Fitting a nanobody to a DUF4261 domain

An arginine at the point where a loop runs into a β-strand marks this site on the target, a DUF4261 domain-containing protein from Streptosporangiales. Helices bearing many small and aliphatic side chains lie around it. The binder is a 126-residue nanobody, numbered sequentially along its chain. All structures and binding effects described here are predictions, and none has been measured.

Target sequence: MTAQHPHPIAEHPHPIAERPHPMSAAALLRSGATAVKNESSGIAHGRDRWLALADQAADLTDEGLAEVTDEDLAGALVAAWVKRPIHDGQVLYSCGMHLLGAPEVEIEVGAAPPAKAELPELVAHLDTLAIYLLTDPRAEEIEDGAGFRMTEDAPRWSLRTGPCDRYDEDDLFFNPYGYVRLTPAP

Starting nanobody, the first lead: QVQLVESGGGPVEAGGSLRLSCAASGRINFSYYLAWFRQAPGKEREFLSVLDWGGDILSIADSVKGRFTMSRDPAKITVYLQMNGLKPEDTAVYYCAAGIVLYDRRGKPTFYFEDWGQGTQVTVSS

The first candidate is Ser31Gly + Leu102Asp. In CDR1, Ser31 hydrogen-bonds to the target's arginine, Arg84, and to its Asp127, while Leu102 in CDR3 rests on target Pro85. From what the model says, the pair likely diminishes binding greatly, and no reliable pose emerges. A carboxylate against a proline ring is plausibly costly, though losing the serine may also matter.

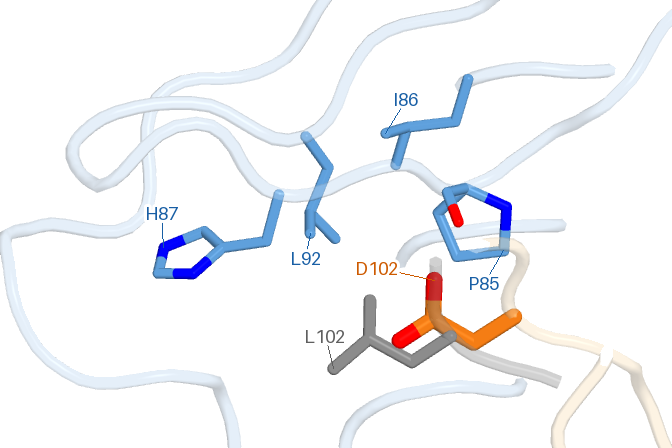
Leu102Asp beside target Pro85, Ile86, His87 and Leu92, with the old side chain gray, the new one orange and target residues blue. Only one of the repeated predictions is pictured each time, with dashes for its possible hydrogen bonds; only those that persist from model to model count as bonds in the text.

In Tyr32Asp + Tyr112Leu, the CDR1 tyrosine starts out grazing target Pro120, and the CDR3 tyrosine lies against target Lys116 and Leu119. If we introduce both substitutions, we can expect looser binding. Leu112 keeps both partners, but Asp32 finds no lasting contact and Ser31 loses its bond to target Asp127. The ring at 32 may help hold CDR1 in shape.

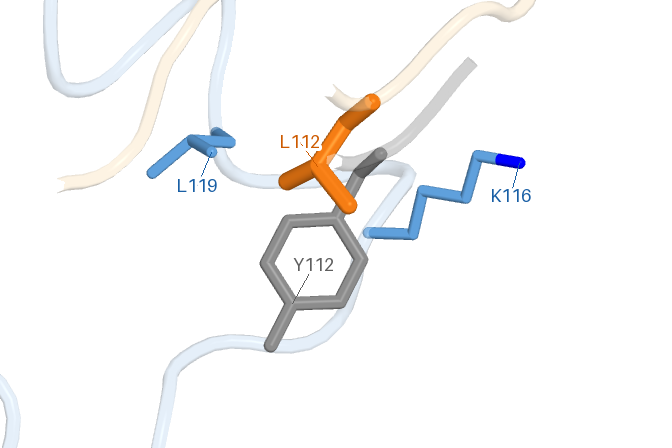
Tyr112Leu beside target Lys116 and Leu119.

Tyr32Ser + Tyr103Ser changes the same CDR1 residue and a CDR3 tyrosine that covers the target from Lys83 to Ile86, its backbone pairing with Pro85 and His87. With these in place, the binder is predicted to underperform the current lead. Ser32 has no stable partner, and Ser103 keeps the backbone hydrogen bonds but loses the packing, which suggests that the ring adds to the strand pairing.

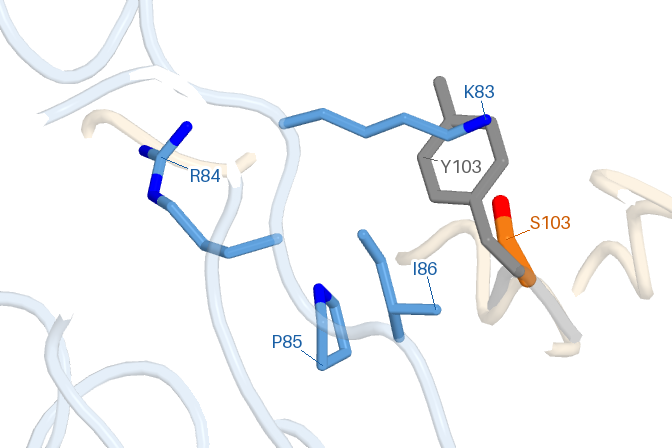
Tyr103Ser beside target Lys83, Arg84, Pro85 and Ile86.

Phe30Ile replaces a CDR1 ring lying on Gly75, Ala76 and Ala79 of a target helix. The model rates this a likely better binder, and it becomes the current lead. Ile30 trades target Ala76 for Val78 and Asp127, and its backbone bonds to target Arg84, although binder Glu114 leaves target Lys116. The smaller, branched side chain probably lets the loop settle closer.

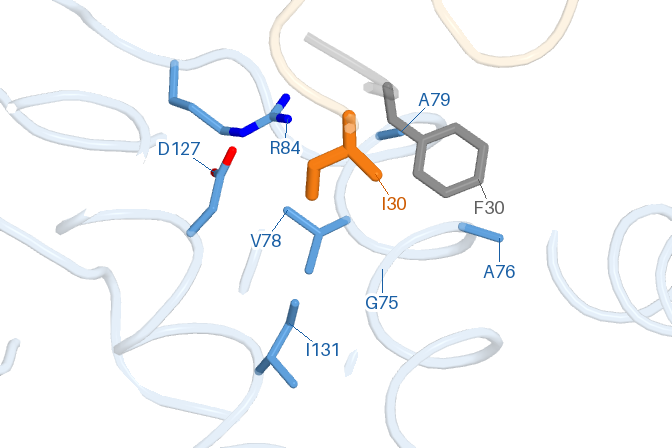
Phe30Ile among target Gly75, Ala76, Val78, Ala79, Arg84 and Asp127.

Next comes Ser31Gly + Arg105Tyr. Ser31 now touches target Val123 and bonds to Asp127, and Arg105 in CDR3 leans on target Asp88. By the model's account, the pair likely weakens binding. The nanobody shifts, Tyr105 gains a backbone bond to target His87, and Gly31 holds no steady contact. The new bond apparently fails to repay the lost side-chain contacts.

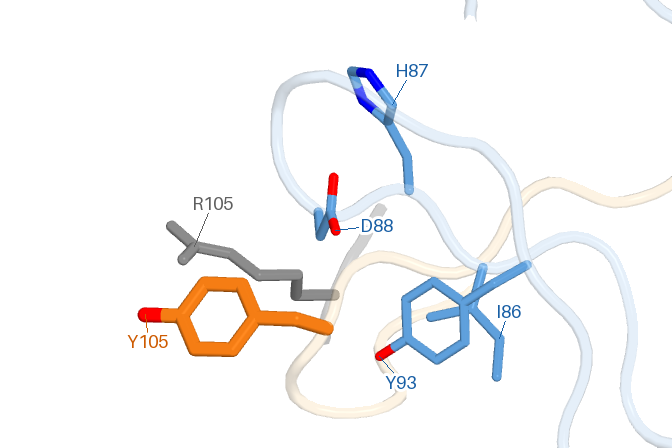
Arg105Tyr near target Ile86, His87, Asp88 and Tyr93.

Tyr103Glu + Asp104Gly alters the strand-pairing tyrosine and its neighbor, which only brushes target Ile86 and His87. If we make these substitutions, we can expect far looser binding. The model cannot place the nanobody with confidence. A charge in place of the ring, followed by a flexible glycine, could undo both packing and pairing.

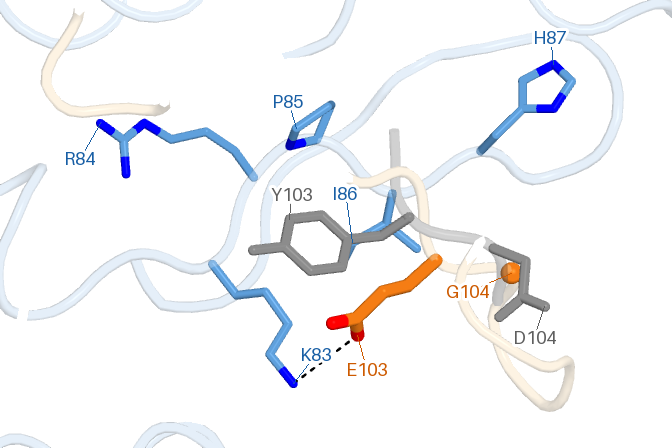
Tyr103Glu + Asp104Gly along target Lys83 to His87.

Ile30Val + Ser31Gly trims two CDR1 residues that together touch target Gly75, Val78, Ala79, Arg84, Val123 and Asp127. So modified, the binder appears in the model to fall short of the current lead. Val30 keeps only target Ala79, Gly31 just reaches Arg84, and binder Ile100 loses target Pro120. The shorter residues probably leave the space between the helices underfilled.

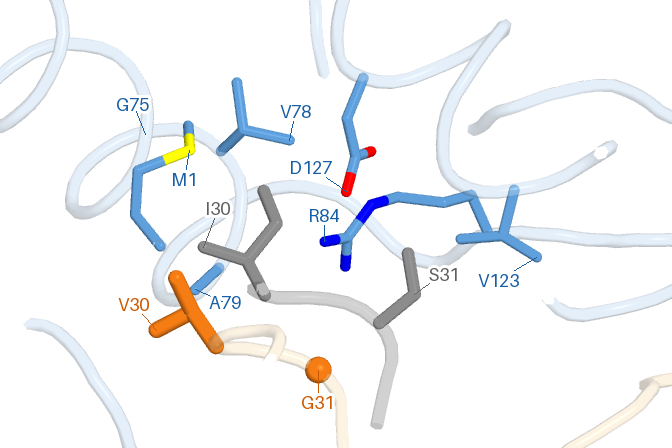
Ile30Val + Ser31Gly among target Gly75, Val78, Ala79, Arg84, Val123 and Asp127.

Asn29Leu + Asp52Asn changes residues in CDR1 and CDR2 that have no regular contact with the target. The prediction is a likely better binder, and both are carried forward. Leu29 meets target Pro120, while Asn52 stays unengaged. In a shifted pose, binder Arg27 forms a salt bridge with target Glu121 and binder Trp53 reaches target Ala76, while Ile30 and Ser31 give up target Val78 and Asp127, respectively. Leucine on proline is a plausible hydrophobic gain, but the two substitutions cannot be separated.

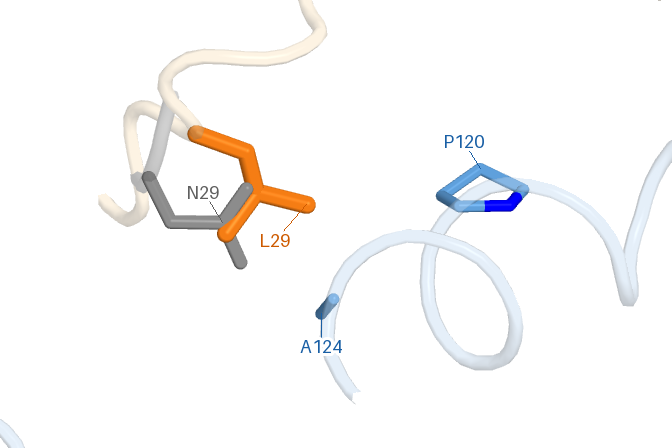
Asn29Leu beside target Pro120 and Ala124.

Ser31Asn + Tyr32His acts where the serine rests on target Val123 and the tyrosine skims Pro120. According to the model, it likely diminishes binding. Asn31 keeps that valine contact, but His32 has no firm partner, the pose moves, and the new links to target Glu121 and Ala76 disappear. The original pair may serve to position its neighbors.

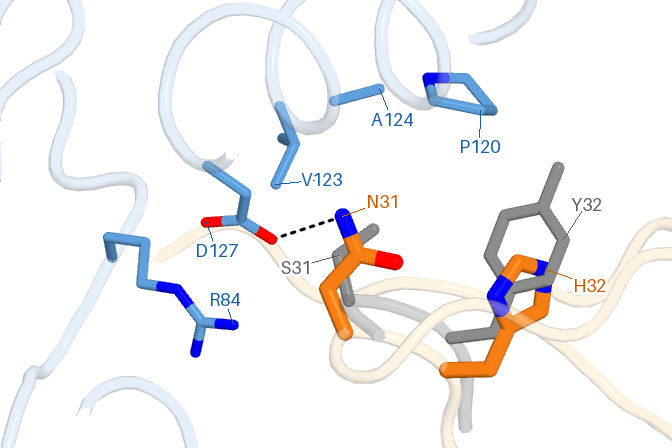
Ser31Asn + Tyr32His near target Arg84, Pro120, Val123, Ala124 and Asp127.

Ser31Ile + Tyr32His starts from the same contacts. If we introduce this pair, much looser binding is expected. The pose shifts, leaving Ile31 and His32 only glancing contacts with target Arg49 and Arg84. The Arg27 salt bridge breaks, and Ile30 loses target Gly75 and Asp127. Since the previous candidate also has His32, the extra penalty points to isoleucine, perhaps too bulky near the backbone at 31.

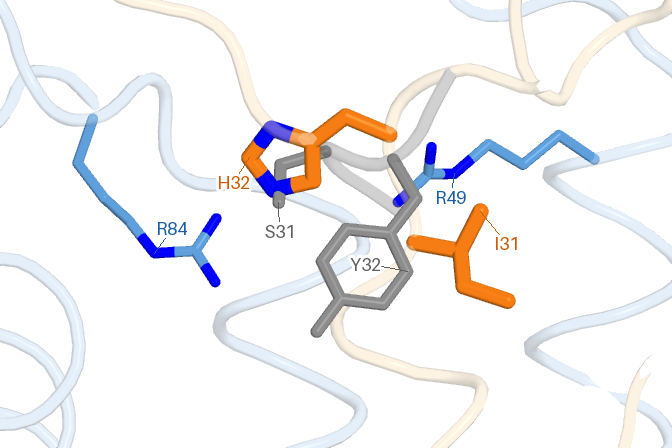
Ser31Ile + Tyr32His near target Arg49 and Arg84, with the old binder laid onto the new pose.

Gly55Pro stiffens CDR2 at a residue that scarcely reaches target Arg49. With proline in place, the binder is predicted to roughly match the current lead, which is retained. Pro55 settles on target Ala80 as Trp53 leaves target Ala76, so gain and loss may cancel.

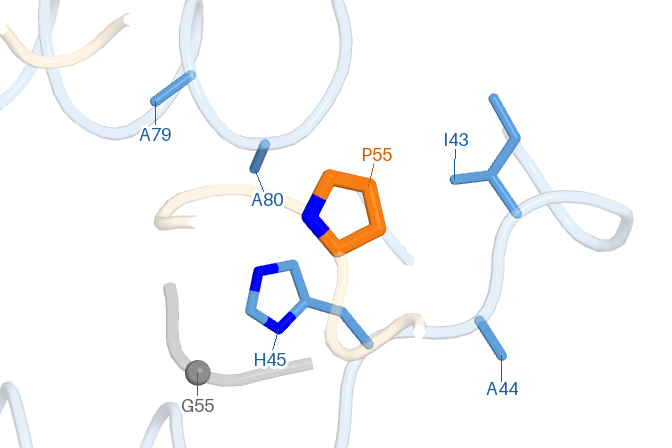
Gly55Pro near target His45, Ala79 and Ala80, with the old binder laid onto the new pose.

Arg27Ser + Asp104Glu replaces the partner of target Glu121 and lengthens the acid beside target Ile86 and His87. The computed result is likely a poorer binder than the current lead. As the pose shifts, Glu104 and the Arg105 backbone engage target His87, but Ser27 is idle and Trp53 loses target Ala76. The missing salt bridge may be to blame, as may repulsion where Arg105 approaches target Arg166.

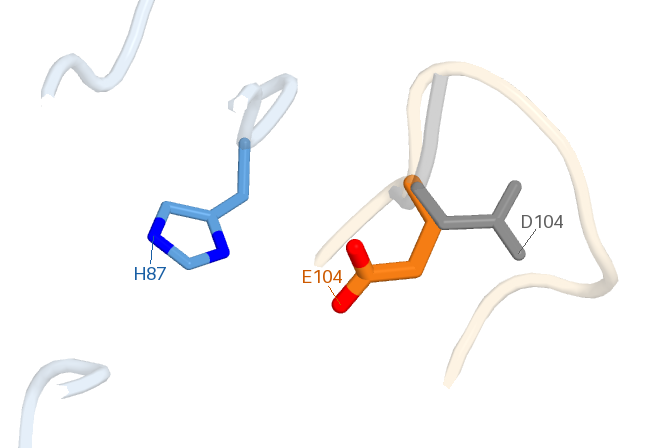
Asp104Glu beside target His87.

Trp53Tyr + Gly54Val lies in CDR2, where the tryptophan covers target Ala76 and Ala79 and the glycine backbone bonds to target Arg49. From what the model says, the pair likely enhances binding, and it joins the current lead. Tyr53 keeps target Ala79, while Val54 preserves the backbone bond and covers target Ala76 and Ala80. Ile30 also regains target Val78. Two moderate side chains seem to fit this alanine-rich face better than one large ring.

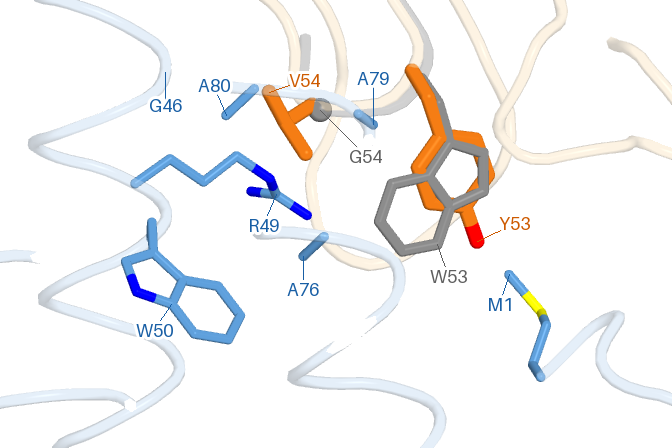
Trp53Tyr + Gly54Val near target Arg49, Ala76, Ala79 and Ala80.

Ile100Val + Arg105Ile changes CDR3, where the isoleucine touches target Leu119, Pro120 and Val123 and the arginine touches Asp88. If we introduce both, we can expect about steady binding, and the current lead stands. Val100 loses only target Val123, and Ile105 still meets target Asp88, suggesting that the charge at 105 is dispensable.

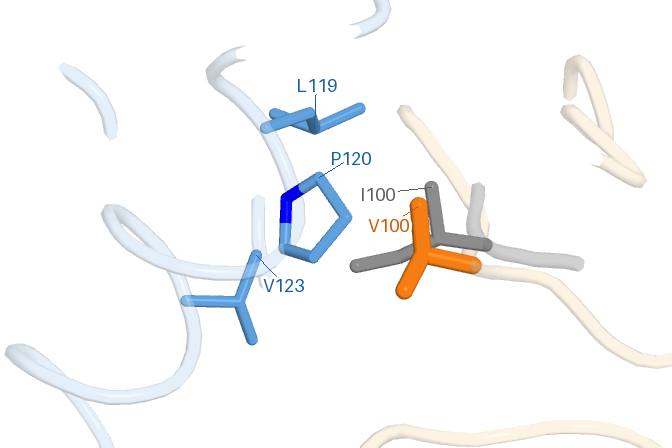
Ile100Val beside target Leu119, Pro120 and Val123.

Leu102Phe + Tyr112Ser enlarges a residue between target Pro85 and Leu119 and shrinks one lying on target Lys116 and Leu119. With both in place, the binder is predicted to trail the current lead. Phe102 exchanges target Pro85 for His87, Ser112 loses target Leu119, and Ile100 slips off target Pro120. Thinner coverage of this hydrophobic patch is a likely cause.

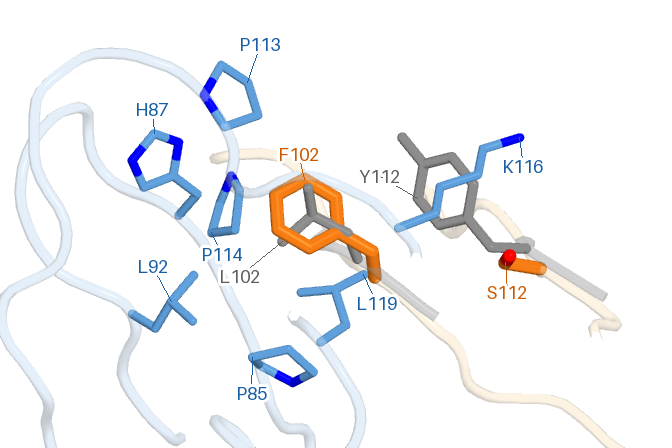
Leu102Phe + Tyr112Ser near target Pro85, His87, Lys116 and Leu119.

The best design overall carries Asn29Leu + Phe30Ile + Asp52Asn + Trp53Tyr + Gly54Val. It is predicted to bind far better than the starting nanobody, through a confidently modelled interface.

Final sequence: QVQLVESGGGPVEAGGSLRLSCAASGRILISYYLAWFRQAPGKEREFLSVLNYVGDILSIADSVKGRFTMSRDPAKITVYLQMNGLKPEDTAVYYCAAGIVLYDRRGKPTFYFEDWGQGTQVTVSS

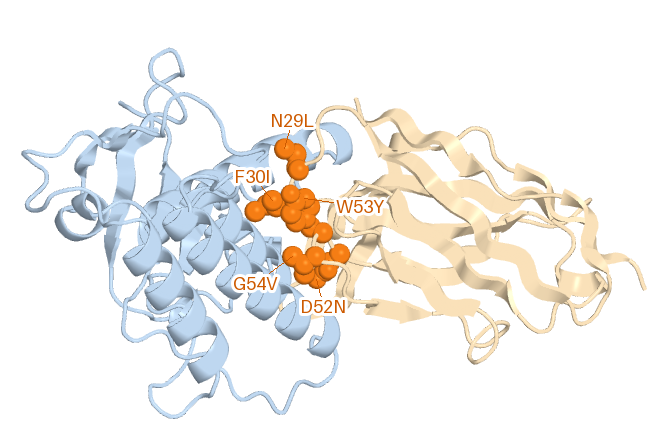
The final complex, with the target pale blue, the binder pale orange and side chains that differ from the start as orange spheres.

The predictions favor a binder that covers this target's helices with medium-sized nonpolar side chains while pairing with its strand. Isoleucine at binder position 30, against target Gly75 and Val78, is the one gain traced to a single substitution. Leucine at 29, on target Pro120 and Ala124, is favored together with Asn52, as are tyrosine and valine at 53 and 54 over the target's alanines. The favored design also keeps Arg27 opposite target Glu121, Tyr103 along the strand, and aliphatic residues at 100 and 102 that join Tyr112 around target Leu119. Positions 55 and 105 appear more tolerant.

The predictions argue against replacing the binder's Ser31, especially with isoleucine, against removing its tyrosines at 32, 103 and 112, and against acids at 102 or 103. These cautions come from paired substitutions, so each residue's share of the penalty remains uncertain.